A histidine on a target helix marks this site, and several side chains of an 89-residue minibinder gather around it. The target is an antitoxin SocA-like Panacea domain-containing protein from unclassified Nitrososphaerota. Every structure and effect described here comes from computer prediction, not from measurement.

Target sequence: MKALEAVLLALRANAEAEAGDGRSMPIGRTVLQKLVYFVSLKINVDIGHYAHYYGPFSEDVSMEIARLWGHGLVQENAPTRTKPGYTYTLTKGGELLGERVAGENEREYAEIVSVVRECRGFCELRHKQLAFASKIHYLRTHMDTKDPDLISTGRKIGRVMGEDGVSSGLELLRRLGAGKAQAQAAAARGDLQ

Starting binder: MRRFRLSPRERRRKDEIERLFGPRFEPFVRAYLRRSRRSGVRNAREQRALFRRFLRAAFRELRRLNGLLPPRDFDLFLAIFLYYLFRYD

Predicted complex (target, then binder):
């Protein structure tokens, strides 16, 4: 599964969740970056995320958001007084393509739905909480950072996390099945990245 | 998503477009991809304008083969066109 499909299906999963619970949680570029990061962990693919000020960032995700818009698969919704920044929803064409792509990737789509639902439930897709969780996971796995050093090492790569930020981020990772023990169990089973 | 379930008519139309795609519409997809690379598209707005030209040409060919089409058939065609476009890119 590539970044295009991950972005498309994350937006689809959010629309499905909204239909089920009646709560609108619009998704911007930064939220998509974090959702796709968590999706990439769950489906065990490398989408090319690297350290960035607001947490792990992938140029492919950024490019595919623009590509989906350029091909009429997503609608770009203008900023409002209460929701700064553009947000993205699927067009009719995007919904039809998304249905086909989800049907061809049923296992992966189930994981994407799970990620989106957990992030909706835990933090209402709020950017800051998603950023802390993704940064903690990145520090643990790509920079071999031990938990007591998360704040100090995290200070070297962008937004500073406090103890509350670390606690919140660790809890979201636990809910996503990306906690320390779960990562160790997956490694012992030989699950690859 | 339940609001995008295809009606029986829409499903039949989708199957017809799929069956014809290789012989009729793949050349439009490949021509767009070649032109997009050659033109040096610099941003999403330019990509969108170029894509729309090729999509319109392909949809004119569909109308020529099948007569007047309602607006819903355009959305089906768009989704199928893009499915193959992203496979060939």
């Amino acid at each position: 599964m590539k970044a295009l499909e991950a972005v498309l299906l994350a937006l689809r999963a959010n629309a499905e969740a909204e239909a089920g619970d009646g709560r609108s949680m619009p998704i911007g570029r930064t939220v998509l970056q974090k959702l796709v990061y968590f999706v990439s962990l769950k489906i065990n693919v490398d989408i090319g995320h690297y350290a960035h000020y607001y947490g792990p960032f992938s140029e492919d995700v950024s490019m595919e958001i623009a590509r989906l818009w350029g091909h009429g698969l997503v609608q770009e919704n203008a900023p409002t007084r209460t929701k700064p920044g553009y947000t993205y929803t699927l067009t009719k064409g995007g919904e039809l393509l998304g249905e086909r792509v989800a049907g061809e990737n049923e296992r992966e789509y189930a994981e994407i739905v799970s990620v989106v639902r957990e992030c909706r439930g835990f933090c209402e897709l709020r950017h800051k909480q998603l950023a802390f969780a993704s940064k903690i996971h990145y520090l643990r796995t790509h920079m071999d950072t031990k938990d007591p050093d998360l704040i100090s090492t995290g200070r070297k790569i962008g937004r500073v996390m406090g103890e509350d930020g670390v606690s919140s981020g660790l809890e979201l990772l636990r809910r996503l099945g990306a906690g320390k023990a779960q990562a160790q169990a997956a490694a012992a089973r030989g699950d690859l990245q | 998503m339940r609001r995008f379930r295809l009606s029986p008519r829409e499903r039949r139309r989708k199957d017809e477009i799929e069956r014809l795609f290789g012989p009729r519409f793949e050349p439009f997809v490949r021509a767009y991809l070649r032109r997009s690379r050659r033109s040096g598209v610099r941003n999403a707005r330019e990509q969108r304008a170029l894509f729309r030209r090729f999509l319109r040409a392909a949809f004119r060919e569909l109308r020529r083969l099948n007569g007047l089409l309602p607006p819903r058939d355009f959305d089906l065609f768009l989704a199928i066109f893009l499915y193959y476009l992203f496979r060939y890119d």

The histidine is H71, surrounded by binder residues Y32, Q47, F51, L82 and F86. Nearby, another target helix offers the nonpolar L96 and L97 among the charged K92, E95, E99, R100 and E104. Each step changes the running best, initially the starting binder.

The first step is R45I/Y83F. Binder R45 grazes target W69, while Y83 lies against target L97, R100 and E104, hydrogen-bonding to the last. Predicted affinity goes down, so the starting binder stays. The variant cannot be placed reliably. Losing the tyrosine hydroxyl may matter, but R45I could contribute too.

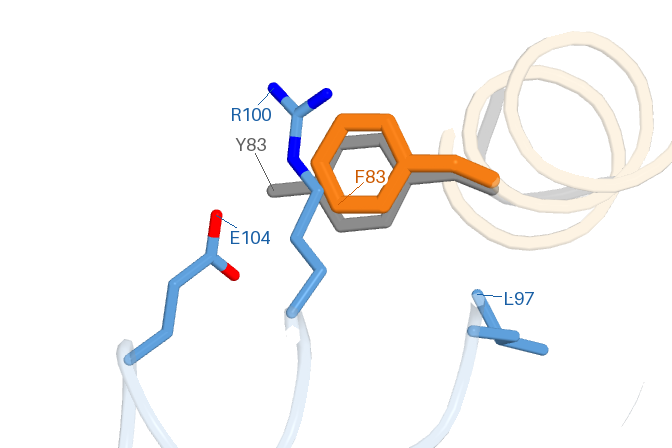
Y83F is shown with the old side chain in gray, the new one in orange, and target L97, R100 and E104 in blue. Dashes in these pictures mark polar contacts in a single prediction; the text follows the consensus of the predictions, so the two can differ.

F4N/L76Q replaces residues resting on target E95 and L96, respectively. This binder is predicted to hold the target more loosely and is set aside. Its pose is uncertain, though a polar amide plausibly covers L96 less well than leucine does.

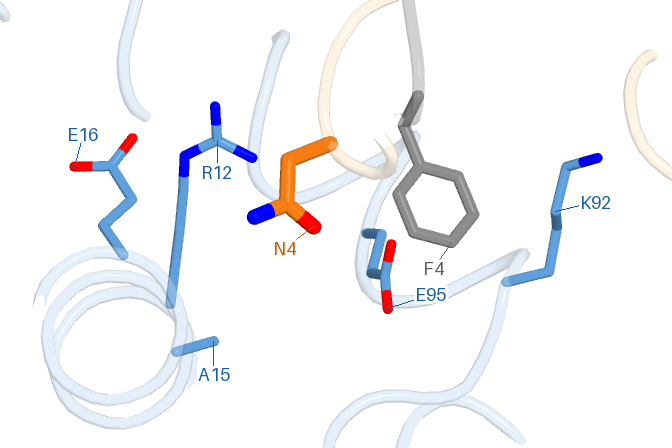
F4N, overlaid on the earlier pose, is shown with target R12, A15, E16, K92 and E95.

In R3F/F86Y, R3 has no stable partner, and F86 nestles among target L4, R67, H71, L73 and L97. The computed outcome is an improvement, and both changes are kept. F3 now lies on target R12, A15 and A19, while Y86 hydrogen-bonds to target E5 and reaches V101. The added aromatic surface, the hydroxyl or both could be responsible.

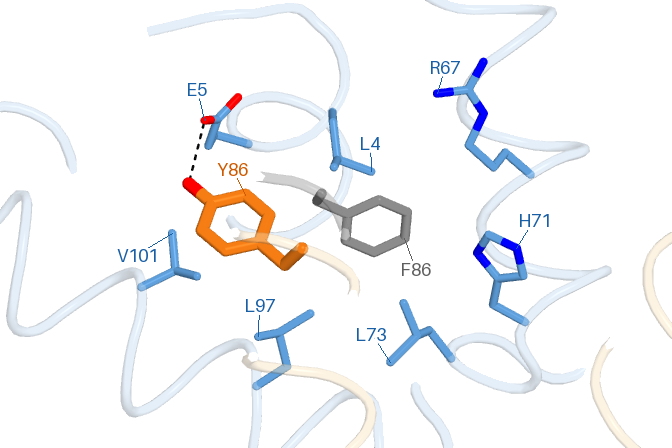
F86Y is shown among target L4, E5, R67, H71, L73, L97 and V101.

Next comes F4H/K14L/L78H. F4 touches target K92 and E95, K14 sits near the similarly positive target R100, and L78 makes no lasting contact. In silico, the trio should raise affinity, and it becomes the running best. H4 keeps K92 and makes a backbone hydrogen bond with E95, L14 and binder I80 meet target L96, and H78 brushes H71. Trading charge repulsion for nonpolar contact is a likely contributor, though it is not isolated.

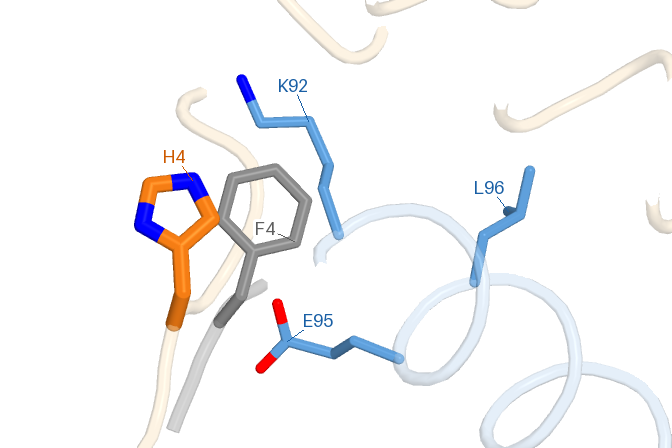
F4H is shown beside target K92, E95 and L96.

H4F/L14Q revisits the histidine at target K92 and E95 and the leucine on target L96. Against the running best, the variant is at a large predicted disadvantage and is dropped. F4 touches E95 and L96, but Q14 hardly reaches L96, binder I80 leaves it, and Y86 loses its bond to E5. Glutamine may suit this nonpolar spot poorly.

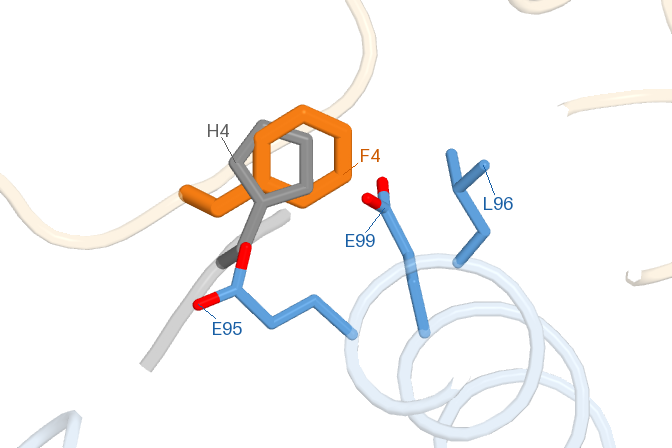
H4F is shown near target E95, L96 and E99, with the old binder overlaid on the new pose.

With L6A/D15E/Y83T, the outgoing L6 touches target K92, D15 has no regular partner, and Y83 covers target L97 and R100. The modelled complex suggests looser binding, so the running best stands. A6 gains a backbone hydrogen bond to target E99, while T83 keeps only R100 and binder I80 leaves L96. These mixed shifts do not single out a cause.

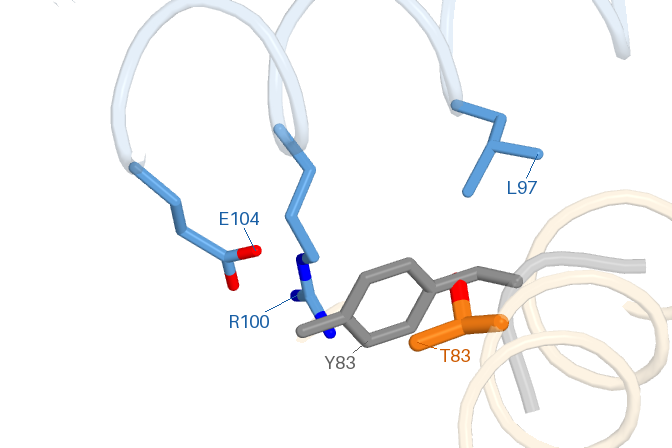
Y83T is shown with target L97, R100 and E104.

H4W/L6I/F51W alters H4, at target K92 and E95, L6, also at K92, and F51, on H71. The affinity prediction falls, and nothing is kept. W4 spreads over target R12, A15 and E95, I6 meets E95 and L96, and W51 hydrogen-bonds to the H71 backbone. Binder F3 loses target A15 and E16, so W4 may be competing for its patch.

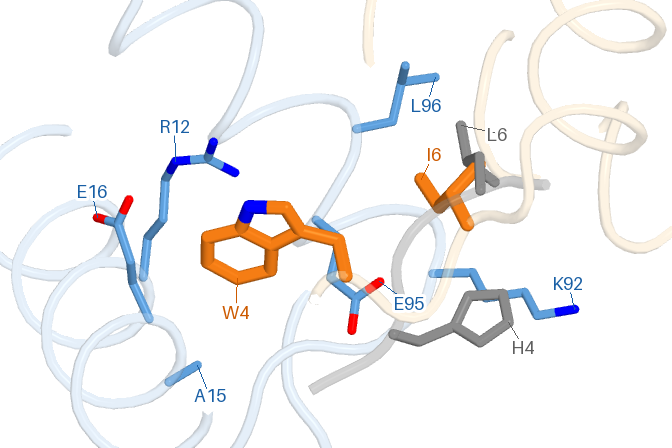
H4W/L6I is shown with target R12, A15, E16, K92, E95 and L96.

In M1A/E18R/F51L, M1 has no settled contact, E18 forms a salt bridge with target R100, and F51 leans on H71. This variant is expected to bind far more loosely and is discarded. No dependable pose emerges. An arginine facing R100 would turn attraction into repulsion, and taking the ring away from H71 may add to the cost.

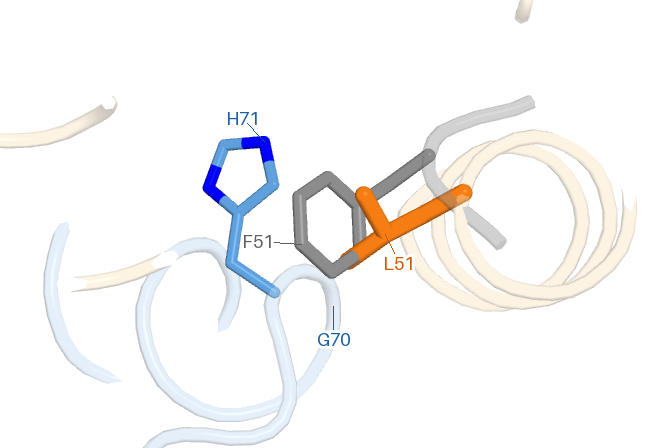
F51L is shown beside target G70 and H71.

H4Y/R48N changes the histidine beside target K92 and E95, and an arginine that lies along target W69 and G70 and hydrogen-bonds to the W69 backbone. The predicted result is a steep decline, leaving the running best in place. Y4 touches K92 and E95 without the backbone hydrogen bond, while N48 bonds to G70 but no longer reaches W69. Asparagine may be too short to cover the tryptophan, though the larger ring at 4 could also be at fault.

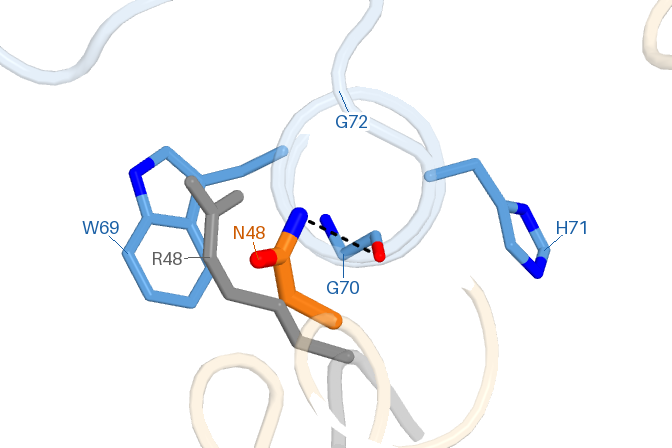
R48N is shown with target W69, G70, H71 and G72.

L14M/F51H/D89V changes the residues on target L96 and H71, along with the aspartate paired with target R67. By computation, these changes should lower affinity sharply, so they are not adopted. Without a trustworthy pose, the missing charge at 89 and the more polar ring at 51 are only suspects.

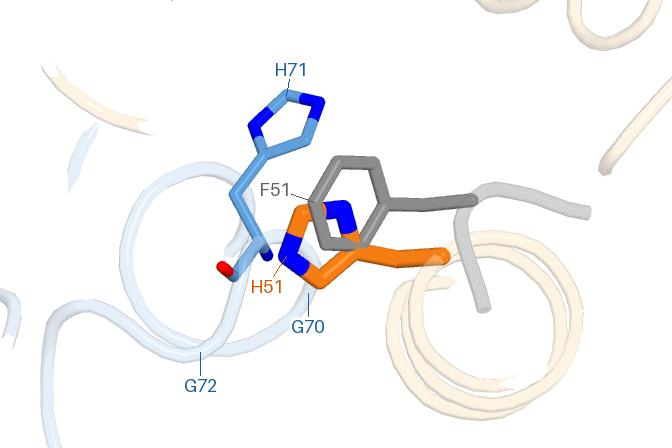
F51H is shown beside target G70, H71 and G72.

Y86N/D89S replaces that same aspartate and the tyrosine lying among target L4, E5, L97 and V101. Predicted binding strongly favors the running best, which stays. Both new residues make backbone hydrogen bonds with target K2, and N86 still bonds to E5. These links apparently cannot replace the ring's packing and the R67 salt bridge together.

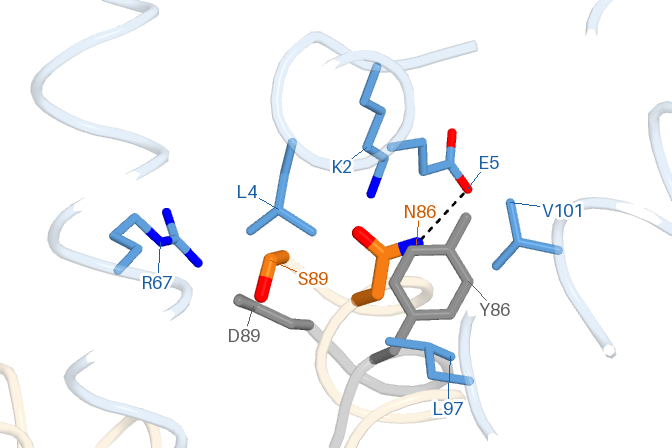
Y86N/D89S is shown among target K2, L4, E5, R67, L97 and V101.

Y32H/I80L involves a tyrosine that touches and hydrogen-bonds to target H71, and an isoleucine on target L96. The modelled complex points to much looser binding, and neither change is kept. H32 makes no consistent contact, and L80 merely skims target R100. Histidine is probably too short to stand in for tyrosine, while leucine's different branching may draw it off L96.

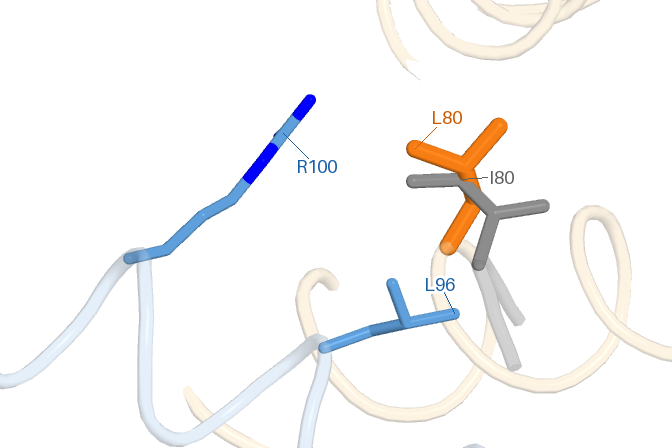
I80L is shown with target L96 and R100.

In R72E/L82A, binder R72 has no stable target contact, while L82 presses on target H71, L73 and G93. Predicted affinity goes up, and both changes carry forward. A82 touches only L73, E72 remains unpartnered, and binder H78 gains a hydrogen bond to the H71 backbone. A smaller side chain may let the binder helix settle closer to the target, though the charge reversal could also contribute.

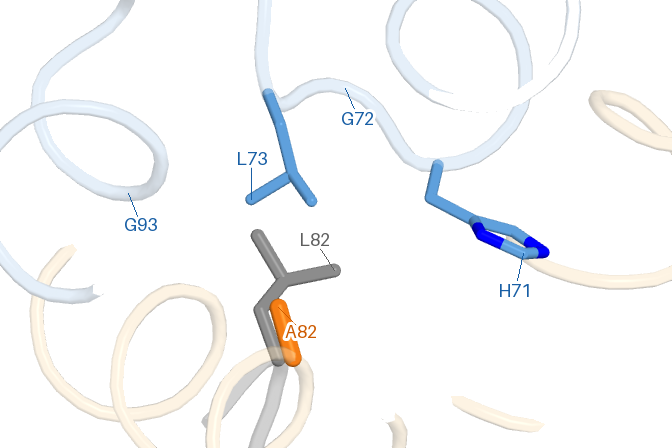
L82A is shown with target H71, G72, L73 and G93.

L6A/E18D shortens the leucine now on target K92 and L96 and the glutamate paired with target R100. This binder is expected to hold the target more tightly, making it the running best. The pose shifts: A6 rests on target E99 with a backbone hydrogen bond, and both D18 and binder D15 form salt bridges to R100, although Y86 loses its bond to E5. The shorter side chains may together allow a better fit along the charged helix.

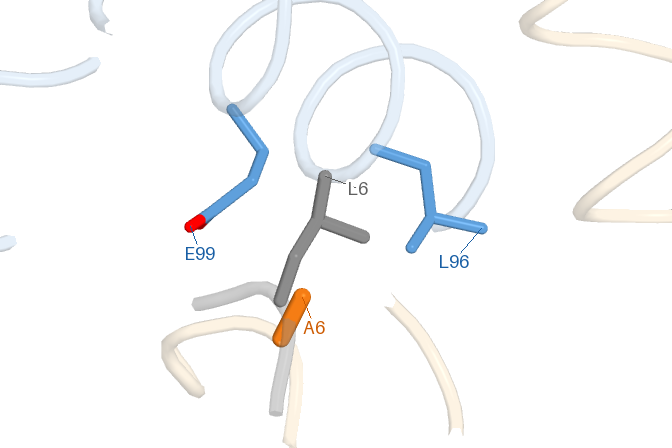
L6A is shown near target L96 and E99, with the old binder overlaid on the new pose.

In Q47E/Y83T, Q47 lightly contacts target R67, G70 and H71, while Y83 covers L97 and R100 and hydrogen-bonds to E104. The computed outcome for binding is essentially no change, so the running best is retained. E47 grazes G70 and H71, and T83 only brushes L97 and R100. The contacts do not explain why losing the tyrosine costs so little.

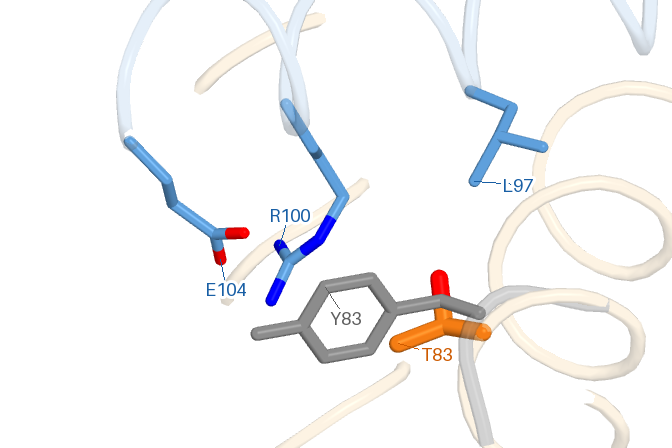
Y83T is shown beside target L97, R100 and E104.

H4K/A79M changes a histidine now scarcely touching target E95 and an alanine seated on target L96 and L97. In silico, the pair should lower affinity greatly, and it is rejected. K4 stays marginal, while M79 reaches target K92, G93 and L96 but not L97. Binder A6 and R11 lose their packing against E99, suggesting that methionine's bulk may displace the binder.

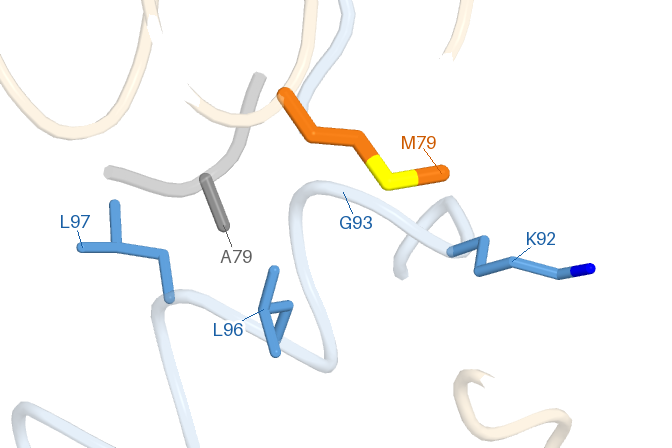
A79M is shown among target K92, G93, L96 and L97.

The best design overall carries R3F/F4H/L6A/K14L/E18D/R72E/L78H/L82A/F86Y. Its interface is modelled with confidence, and it is predicted to bind far better than the start.

Final binder: MRFHRASPRERRRLDEIDRLFGPRFEPFVRAYLRRSRRSGVRNAREQRALFRRFLRAAFRELRRLNGLLPPEDFDLFHAIFAYYLYRYD

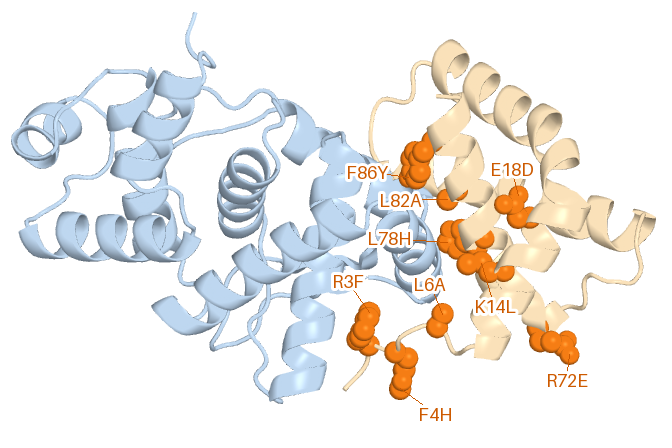
The final complex is shown with the target in pale blue, the binder in pale orange, and side chains that differ from the start as orange spheres.

The predictions favor a binder that surrounds target H71 with rings: Y32, F51, H78 and Y86, the last also reaching target L4, L73 and L97. They favor alanine at binder positions 6, 79 and 82, phenylalanine at 3 for the patch around target A15, and nonpolar side chains at 14, 76 and 80, near target L96 and R100. Acidic residues suit positions 15 and 18, opposite target R100, and 89, opposite R67. Binder Y83 makes broad contact but appears replaceable in at least one setting.

Because every step combines changes, each preference remains an inference. The predictions disfavor variants with glutamine beside target L96, a positive charge facing R100, no acid at 89, extra bulk at 4 or 79, or replacements for binder R48 or the final rings at 32, 51 and 86.